# Side-chain choices for a minibinder against a DUF4158 domain-containing protein

This site on a DUF4158 domain-containing protein poses a problem of mixed chemistry. A small binder has to span acidic helix residues, several hydrophobic side chains and a strongly basic loop, paying for the water it displaces from each polar group. All structures here are predictions, and the binding outcomes are computed from them rather than measured.

Target sequence: MAVEFLSDQQAAQYAAFNGAPSRAELERYFFLDDSDLEKVQAKRRAHNRLGFAVQLTSVRYLGRFMPDPRQVPAEVAEYLAEQLGIADPSCLKEYGERDGTARAHAGEIQEAGAGVTSPRCGTS

Starting binder, 64 residues: MSKEELIEILRKAWREDSAGVDRGSRRATTLLMVKIIKRISKEYGVSFDEAEDVVFDNSDYIRN

Predicted structure:
């Protein structure tokens, strides 16, 4: 019986979370401090703020950027949305849908983290 | 409604509601501004995104 609705990369991305983070992990890695909130609140639109917050905290939790930042457990999206006053975390599905916004945000996060800490981004 | 009217409405709401909030707390002020935008959006029939854009474009004036 074949199950082929996810690519190998998408399956690996889901496996990196290994299910929903525990409450302790949410509070440790996905809590937005004042510096984080300043950066996130500079973004227009709820889906861009939530998506930026997902990338920022997921990099801390996973140690790497996700190929698709929308592919997070609902618990992560809900916890971040609560902190940002976003009523509907499903707005995350609109993040990066039409343009390079997610890539620009990833670049911004990299630069804030001292730029040189992610040498794997230099594949060339 | 005009953008100028919306700016003044948002500024008034911020000044009134922020008086009882720790203005040094980014968490508290972040959540307060979202609540204000939601309230003004509903009360005046303006989309959340439109009111939010007005706040972004006029943040210094609205918050002072």
């Amino acid at each position: 019986m074949a199950v082929e609705f996810l690519s190998d990369q998408q399956a690996a991305q889901y496996a990196a979370f290994n299910g929903a983070p525990s409450r302790a992990e949410l509070e440790r890695y996905f809590f937005l401090d004042d510096s984080d909130l300043e950066k996130v609140q500079a973004k227009r639109r709820a889906h861009n703020r939530l998506g930026f917050a997902v990338q920022l905290t997921s990099v801390r939790y996973l140690g790497r950027f996700m190929p698709d930042p929308r592919q997070v457990p609902a618990e992560v999206a809900e916890y971040l949305a609560e902190q940002l006053g976003i009523a509907d975390p499903s707005c995350l599905k609109e993040y990066g849908e039409r343009d390079g916004t997610a890539r620009a945000h990833a670049g911004e996060i990299q630069e804030a983290g001292a730029g040189v800490t992610s040498p794997r981004c230099g594949t060339s | 409604m005009s953008k100028e009217e919306l700016i003044e409405i948002l500024r008034k709401a911020w000044r009134e509601d922020s008086a009882g909030v720790d203005r040094g707390s980014r968490r508290a002020t972040t959540l307060l501004m979202v609540k204000i935008i939601k309230r003004i959006s509903k009360e005046y029939g303006v989309s959340f995104d439109e009111a939010e854009d007005v706040v972004f474009d006029n943040s210094d004036y609205i918050r002072n």

The binder's second helix lies against target residues including Phe31, Leu37, Gln41 and Gly85, while its third helix faces the loop from Lys43 to Arg45. Each trial makes one edit to the incumbent, the best binder so far, and is compared with it.

## Trial 1: Phe56→Trp

Phe56→Trp is predicted to destabilize the complex. The phenyl ring rests against the target's Ala42, Lys43 and Arg44, whereas the tryptophan variant cannot be placed reliably. Both residues are aromatic, so the larger indole may simply fit this surface poorly.

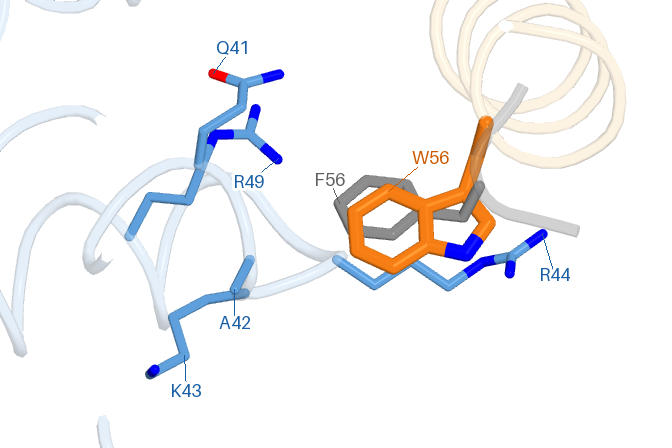
Phe56→Trp, with the old side chain in gray, the new one in orange, and target residues including Ala42, Lys43 and Arg44 in blue. In every panel, a dashed line is a polar contact in that particular model; the description keeps to bonds found in a majority of the models.

## Trial 2: Glu52→Gln

With Glu52→Gln, the design is predicted to bind worse. Glutamate forms salt bridges with the target's Arg45 and Arg49 and hydrogen-bonds to the Arg45 backbone. The variant's binding mode is uncertain, but since glutamine has nearly the same shape, the missing charge is the likely cause.

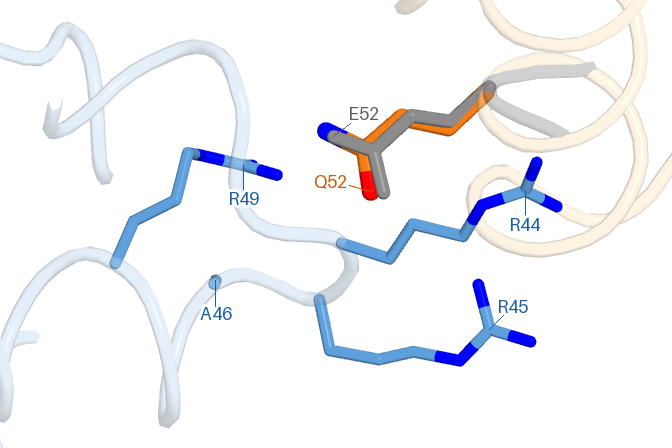
Glu52→Gln overlaid on the incumbent's pose, near target Arg44, Arg45 and Arg49.

## Trial 3: Arg27→Tyr

Arg27→Tyr is predicted to bind worse. Arginine does two jobs, lying against the target's Phe31 and Leu37 while hydrogen-bonding to Gln83 and the Leu32 backbone. No dependable arrangement emerges with tyrosine, whose rigid ring probably cannot reproduce that combination.

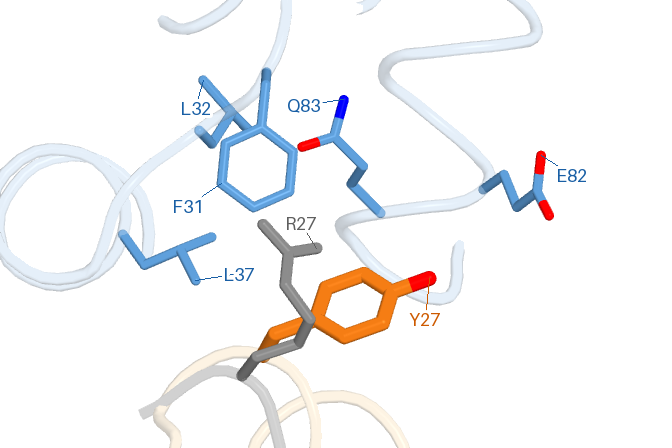
Arg27→Tyr among target Phe31, Leu32, Leu37 and Gln83.

## Trial 4: Val34→Ser

Val34→Ser leaves predicted binding essentially unchanged, so valine stays. Serine keeps valine's contact with the target's Gly85 and adds a hydrogen bond to its backbone, while binder Thr30 gains contact with target Leu84. The new bond may only repay the cost of taking a hydroxyl out of water.

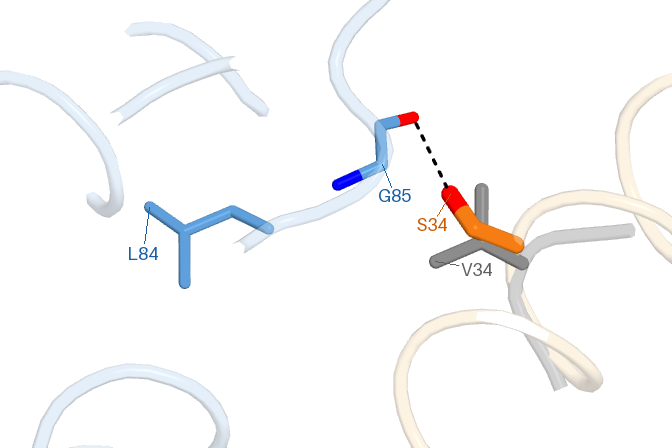
Val34→Ser beside target Leu84 and Gly85.

## Trial 5: Arg27→Asn

A less stable complex is predicted for Arg27→Asn, and its geometry is unresolved. Asparagine can donate hydrogen bonds, but it is probably too short to reach the target's Leu32 backbone while covering Phe31 and Leu37 as arginine does.

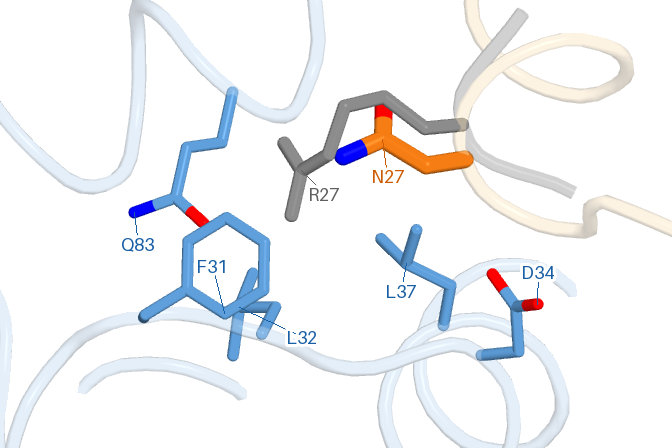
Arg27→Asn with target Phe31, Leu32, Leu37 and Gln83.

## Trial 6: Thr30→Lys

Thr30→Lys is predicted to destabilize the complex. Threonine sits against the target's Gln41, with Leu84 nearby. The lysine variant has no trustworthy placement, though a long, charged side chain could plausibly be costly in this partly nonpolar spot.

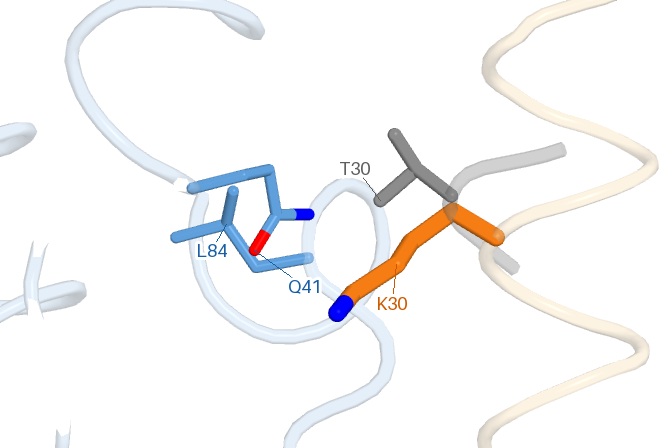
Thr30→Lys next to target Gln41 and Leu84.

## Trial 7: Asp49→Lys

The charge reversal Asp49→Lys is predicted to worsen binding. Aspartate lies against the target's Arg45 and forms a salt bridge with it. Lysine would presumably turn that attraction into repulsion, although the modelled complex is too uncertain to show it.

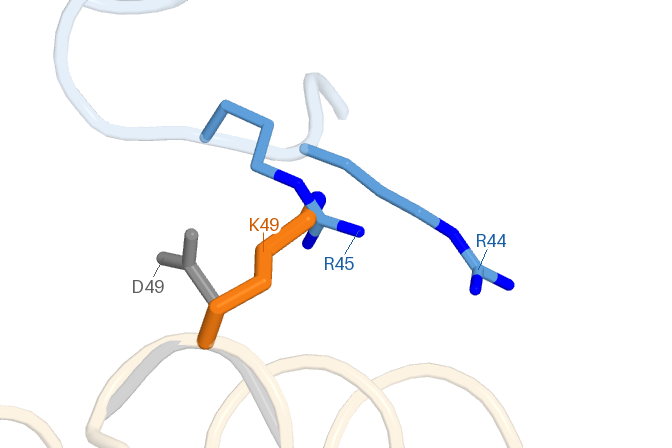
Asp49→Lys superimposed on the incumbent's pose, beside target Arg44 and Arg45.

## Trial 8: Asp53→Trp

Asp53→Trp gives a design predicted to bind worse. Aspartate pairs with both Arg44 and Arg45 of the target. Tryptophan can stack against arginine in principle, but no clear docking emerges here, suggesting that a bulky neutral ring is a poor substitute for those salt bridges.

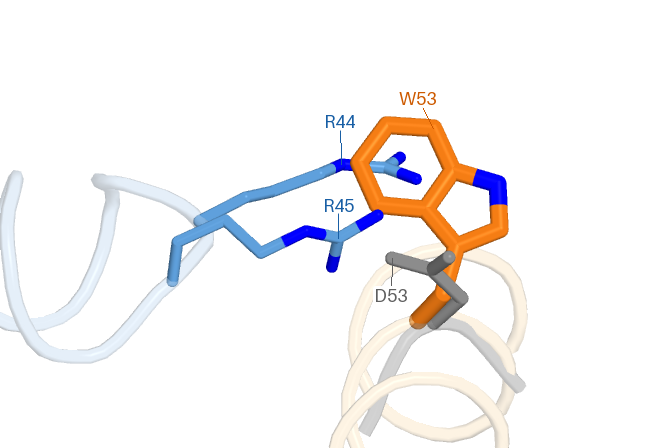
Asp53→Trp laid over the incumbent's pose, with target Arg44 and Arg45.

## Trial 9: Asp49→Trp

Worse binding is also predicted for Asp49→Trp. The edit removes the carboxylate that pairs with target Arg45, and the new contacts cannot be assigned. With both a basic and a neutral replacement faring worse, the acid itself seems to matter.

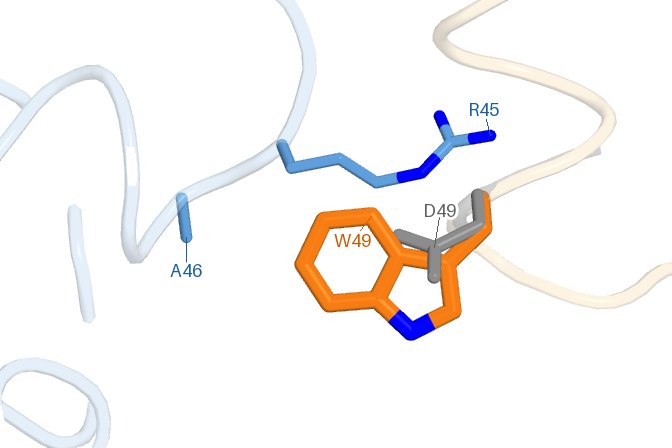
Asp49→Trp overlaid on the incumbent's pose, near target Arg45 and Ala46.

## Trial 10: Arg26→Val

Arg26→Val is predicted to stabilize the complex, and this variant becomes the incumbent. Both side chains touch the target's Asp34, Leu37 and Glu38, so the contacts alone do not explain the gain. Arginine makes no salt bridge with either acid, and valine may cover the same surface with less flexibility to lose.

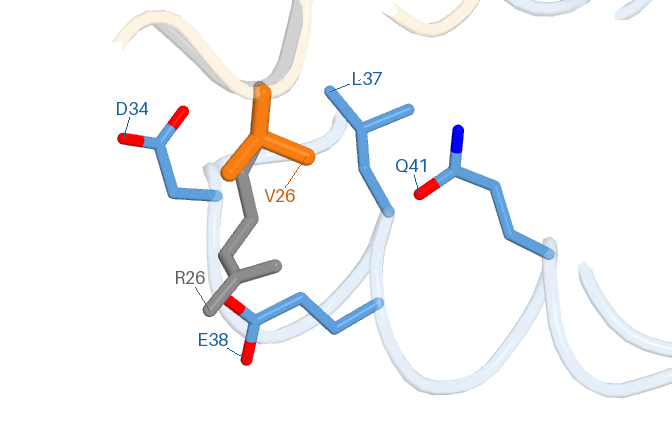
Arg26→Val with target Asp34, Leu37 and Glu38.

## Trial 11: Asp53→Glu

Asp53→Glu is predicted to destabilize the complex severely. The charge is conserved, yet aspartate's salt bridges to target Arg44 and Arg45 give way to an ill-defined binding mode. The pairing seems to depend on reach, and one extra methylene may misplace the carboxylate.

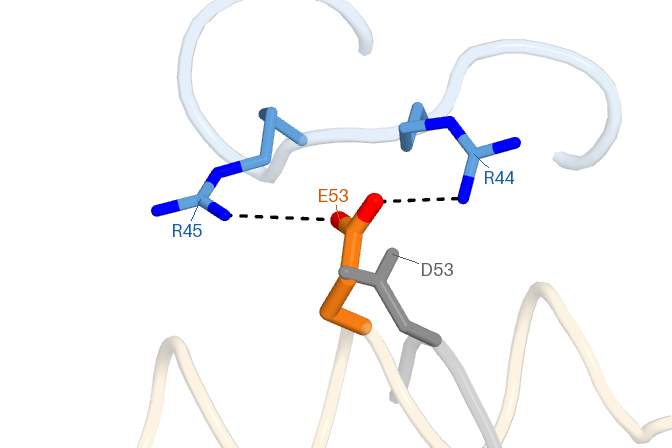
Asp53→Glu beside target Arg44 and Arg45.

## Trial 12: Lys38→Glu

With Lys38→Glu, the design is predicted to bind better, and the edit is carried forward. Lysine hydrogen-bonds to the backbone of target Gly85, while glutamate only grazes that residue, so direct contacts do not account for the result. A more negative binder may better complement the site's basic residues at a distance.

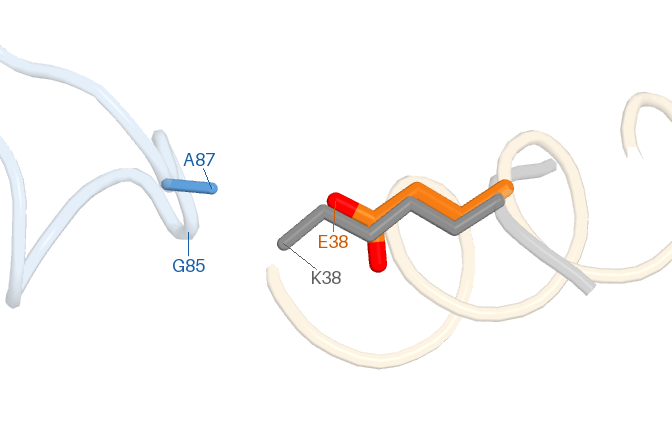
Lys38→Glu near target Gly85 and Ala87.

## Trial 13: Val34→Arg

Far worse binding is predicted for Val34→Arg. Valine sits against the target's Gly85, and the arginine variant finds no convincing fit. Since serine is tolerated, the trouble is more likely size or positive charge than polarity itself.

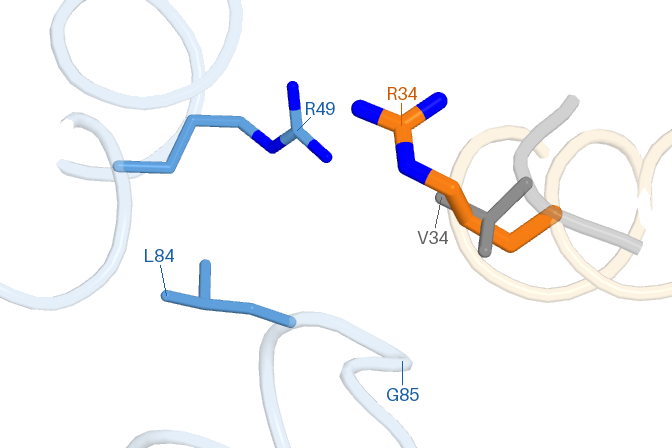
Val34→Arg with target Arg49, Leu84 and Gly85.

## Trial 14: Thr30→Leu

Thr30→Leu is predicted to stabilize the complex greatly, making this the new incumbent. Threonine contacts only Gln41 on the target, whereas leucine also reaches Leu37 and Leu84. It probably fills a hydrophobic gap between the two target leucines, burying more nonpolar surface with no hydroxyl to satisfy.

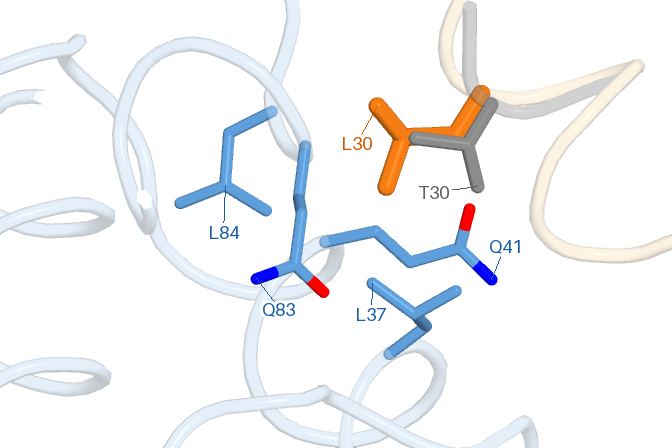
Thr30→Leu among target Leu37, Gln41 and Leu84.

## Trial 15: Glu52→Arg

The Glu52→Arg variant is predicted to bind far worse. In the incumbent, glutamate touches target Arg44, hydrogen-bonds to the Arg45 backbone and forms salt bridges with Arg45 and Arg49. The variant cannot be positioned with confidence, plausibly because it pushes another positive charge into this cluster.

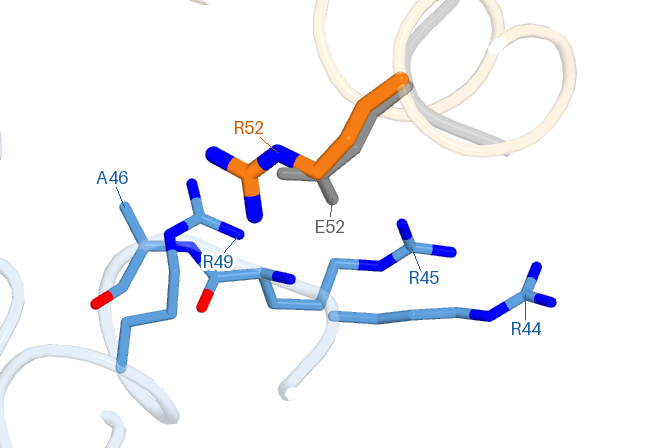
Glu52→Arg superimposed on the incumbent's pose, among target Arg44, Arg45 and Arg49.

## Trial 16: Leu30→Asp

Leu30→Asp is predicted to destabilize the complex sharply. Leucine nestles among target Leu37, Gln41 and Leu84, while the aspartate variant's contacts are uncertain. Losing nonpolar contact and burying a charge would both be costly, in line with the lysine result here.

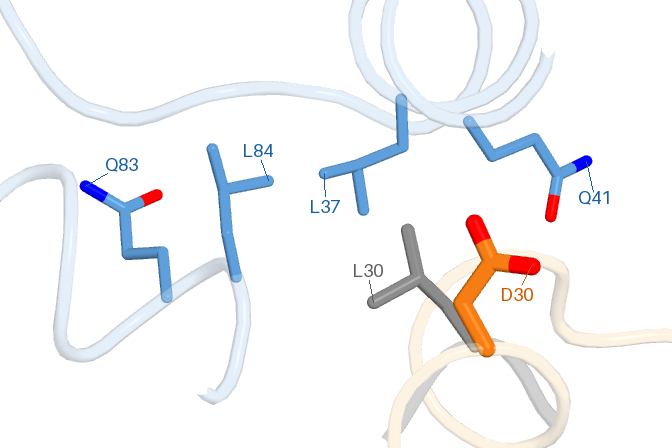
Leu30→Asp laid over the incumbent's pose, with target Leu37, Gln41 and Leu84.

## Trial 17: Phe56→Gln

Phe56→Gln is predicted to bind worse. Glutamine still touches target Arg44 and adds hydrogen bonds to it and to the Gln41 backbone, but gives up the ring's contacts with Ala42 and Lys43. Elsewhere, binder Leu31 loses target Leu84, and binder Glu52 loses both its hydrogen bond and its salt bridge to target Arg45. The ring may therefore help seat the wider interface.

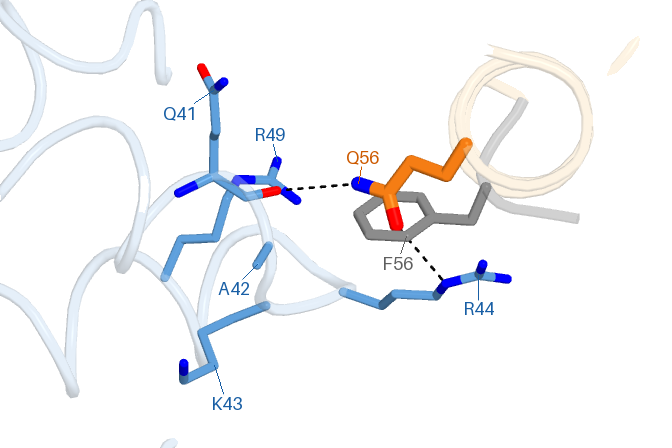
Phe56→Gln beside target Gln41, Ala42, Lys43 and Arg44.

## Trial 18: Asp57→Glu

A less stable complex is predicted for Asp57→Glu, so aspartate stays. Either acid forms a salt bridge with target Arg44, which leaves the difference unexplained by contacts. The longer side chain may lose more freedom in making the same interaction.

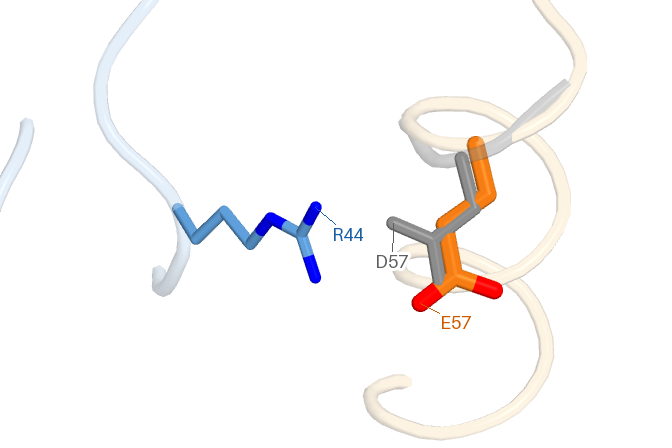
Asp57→Glu next to target Arg44.

## The best design and what this target wants

The best design in the series carries Arg26→Val, Thr30→Leu and Lys38→Glu. It is predicted to bind far better than the start, with a confidently modelled interface.

Final sequence: MSKEELIEILRKAWREDSAGVDRGSVRATLLLMVKIIERISKEYGVSFDEAEDVVFDNSDYIRN

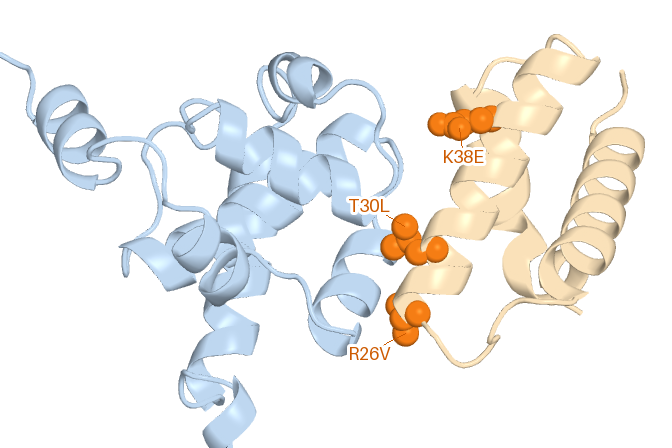
The final complex, with the target in pale blue, the binder in pale orange, and the side chains from Arg26→Val, Thr30→Leu and Lys38→Glu as orange spheres.

On the binder's second helix, the predictions favor nonpolar contact around the target's Leu37 and Leu84. Leucine at binder position 30 brings the largest gain, flanked by a compact valine at 26 and by Leu31, which no trial varies. Position 27 prefers arginine to tyrosine or asparagine, probably for its mix of packing and backbone hydrogen bonding. Position 34 accepts a small residue, valine or serine, and the peripheral position 38 prefers glutamate to lysine.

On the third helix, the predictions favor Asp49, Glu52, Asp53 and Asp57 facing the target's Arg44, Arg45 and Arg49, with binder Phe56 against the start of that basic loop. Length matters as well as charge, since aspartate is preferred to glutamate at 57 and strongly so at 53.

The predictions argue against removing or reversing those negative charges, placing either charge at 30, putting arginine at 34, or exchanging Phe56 for a larger ring or a polar amide. Extra hydrogen bonds alone, as with Ser34 and Gln56, are no assurance of better predicted binding.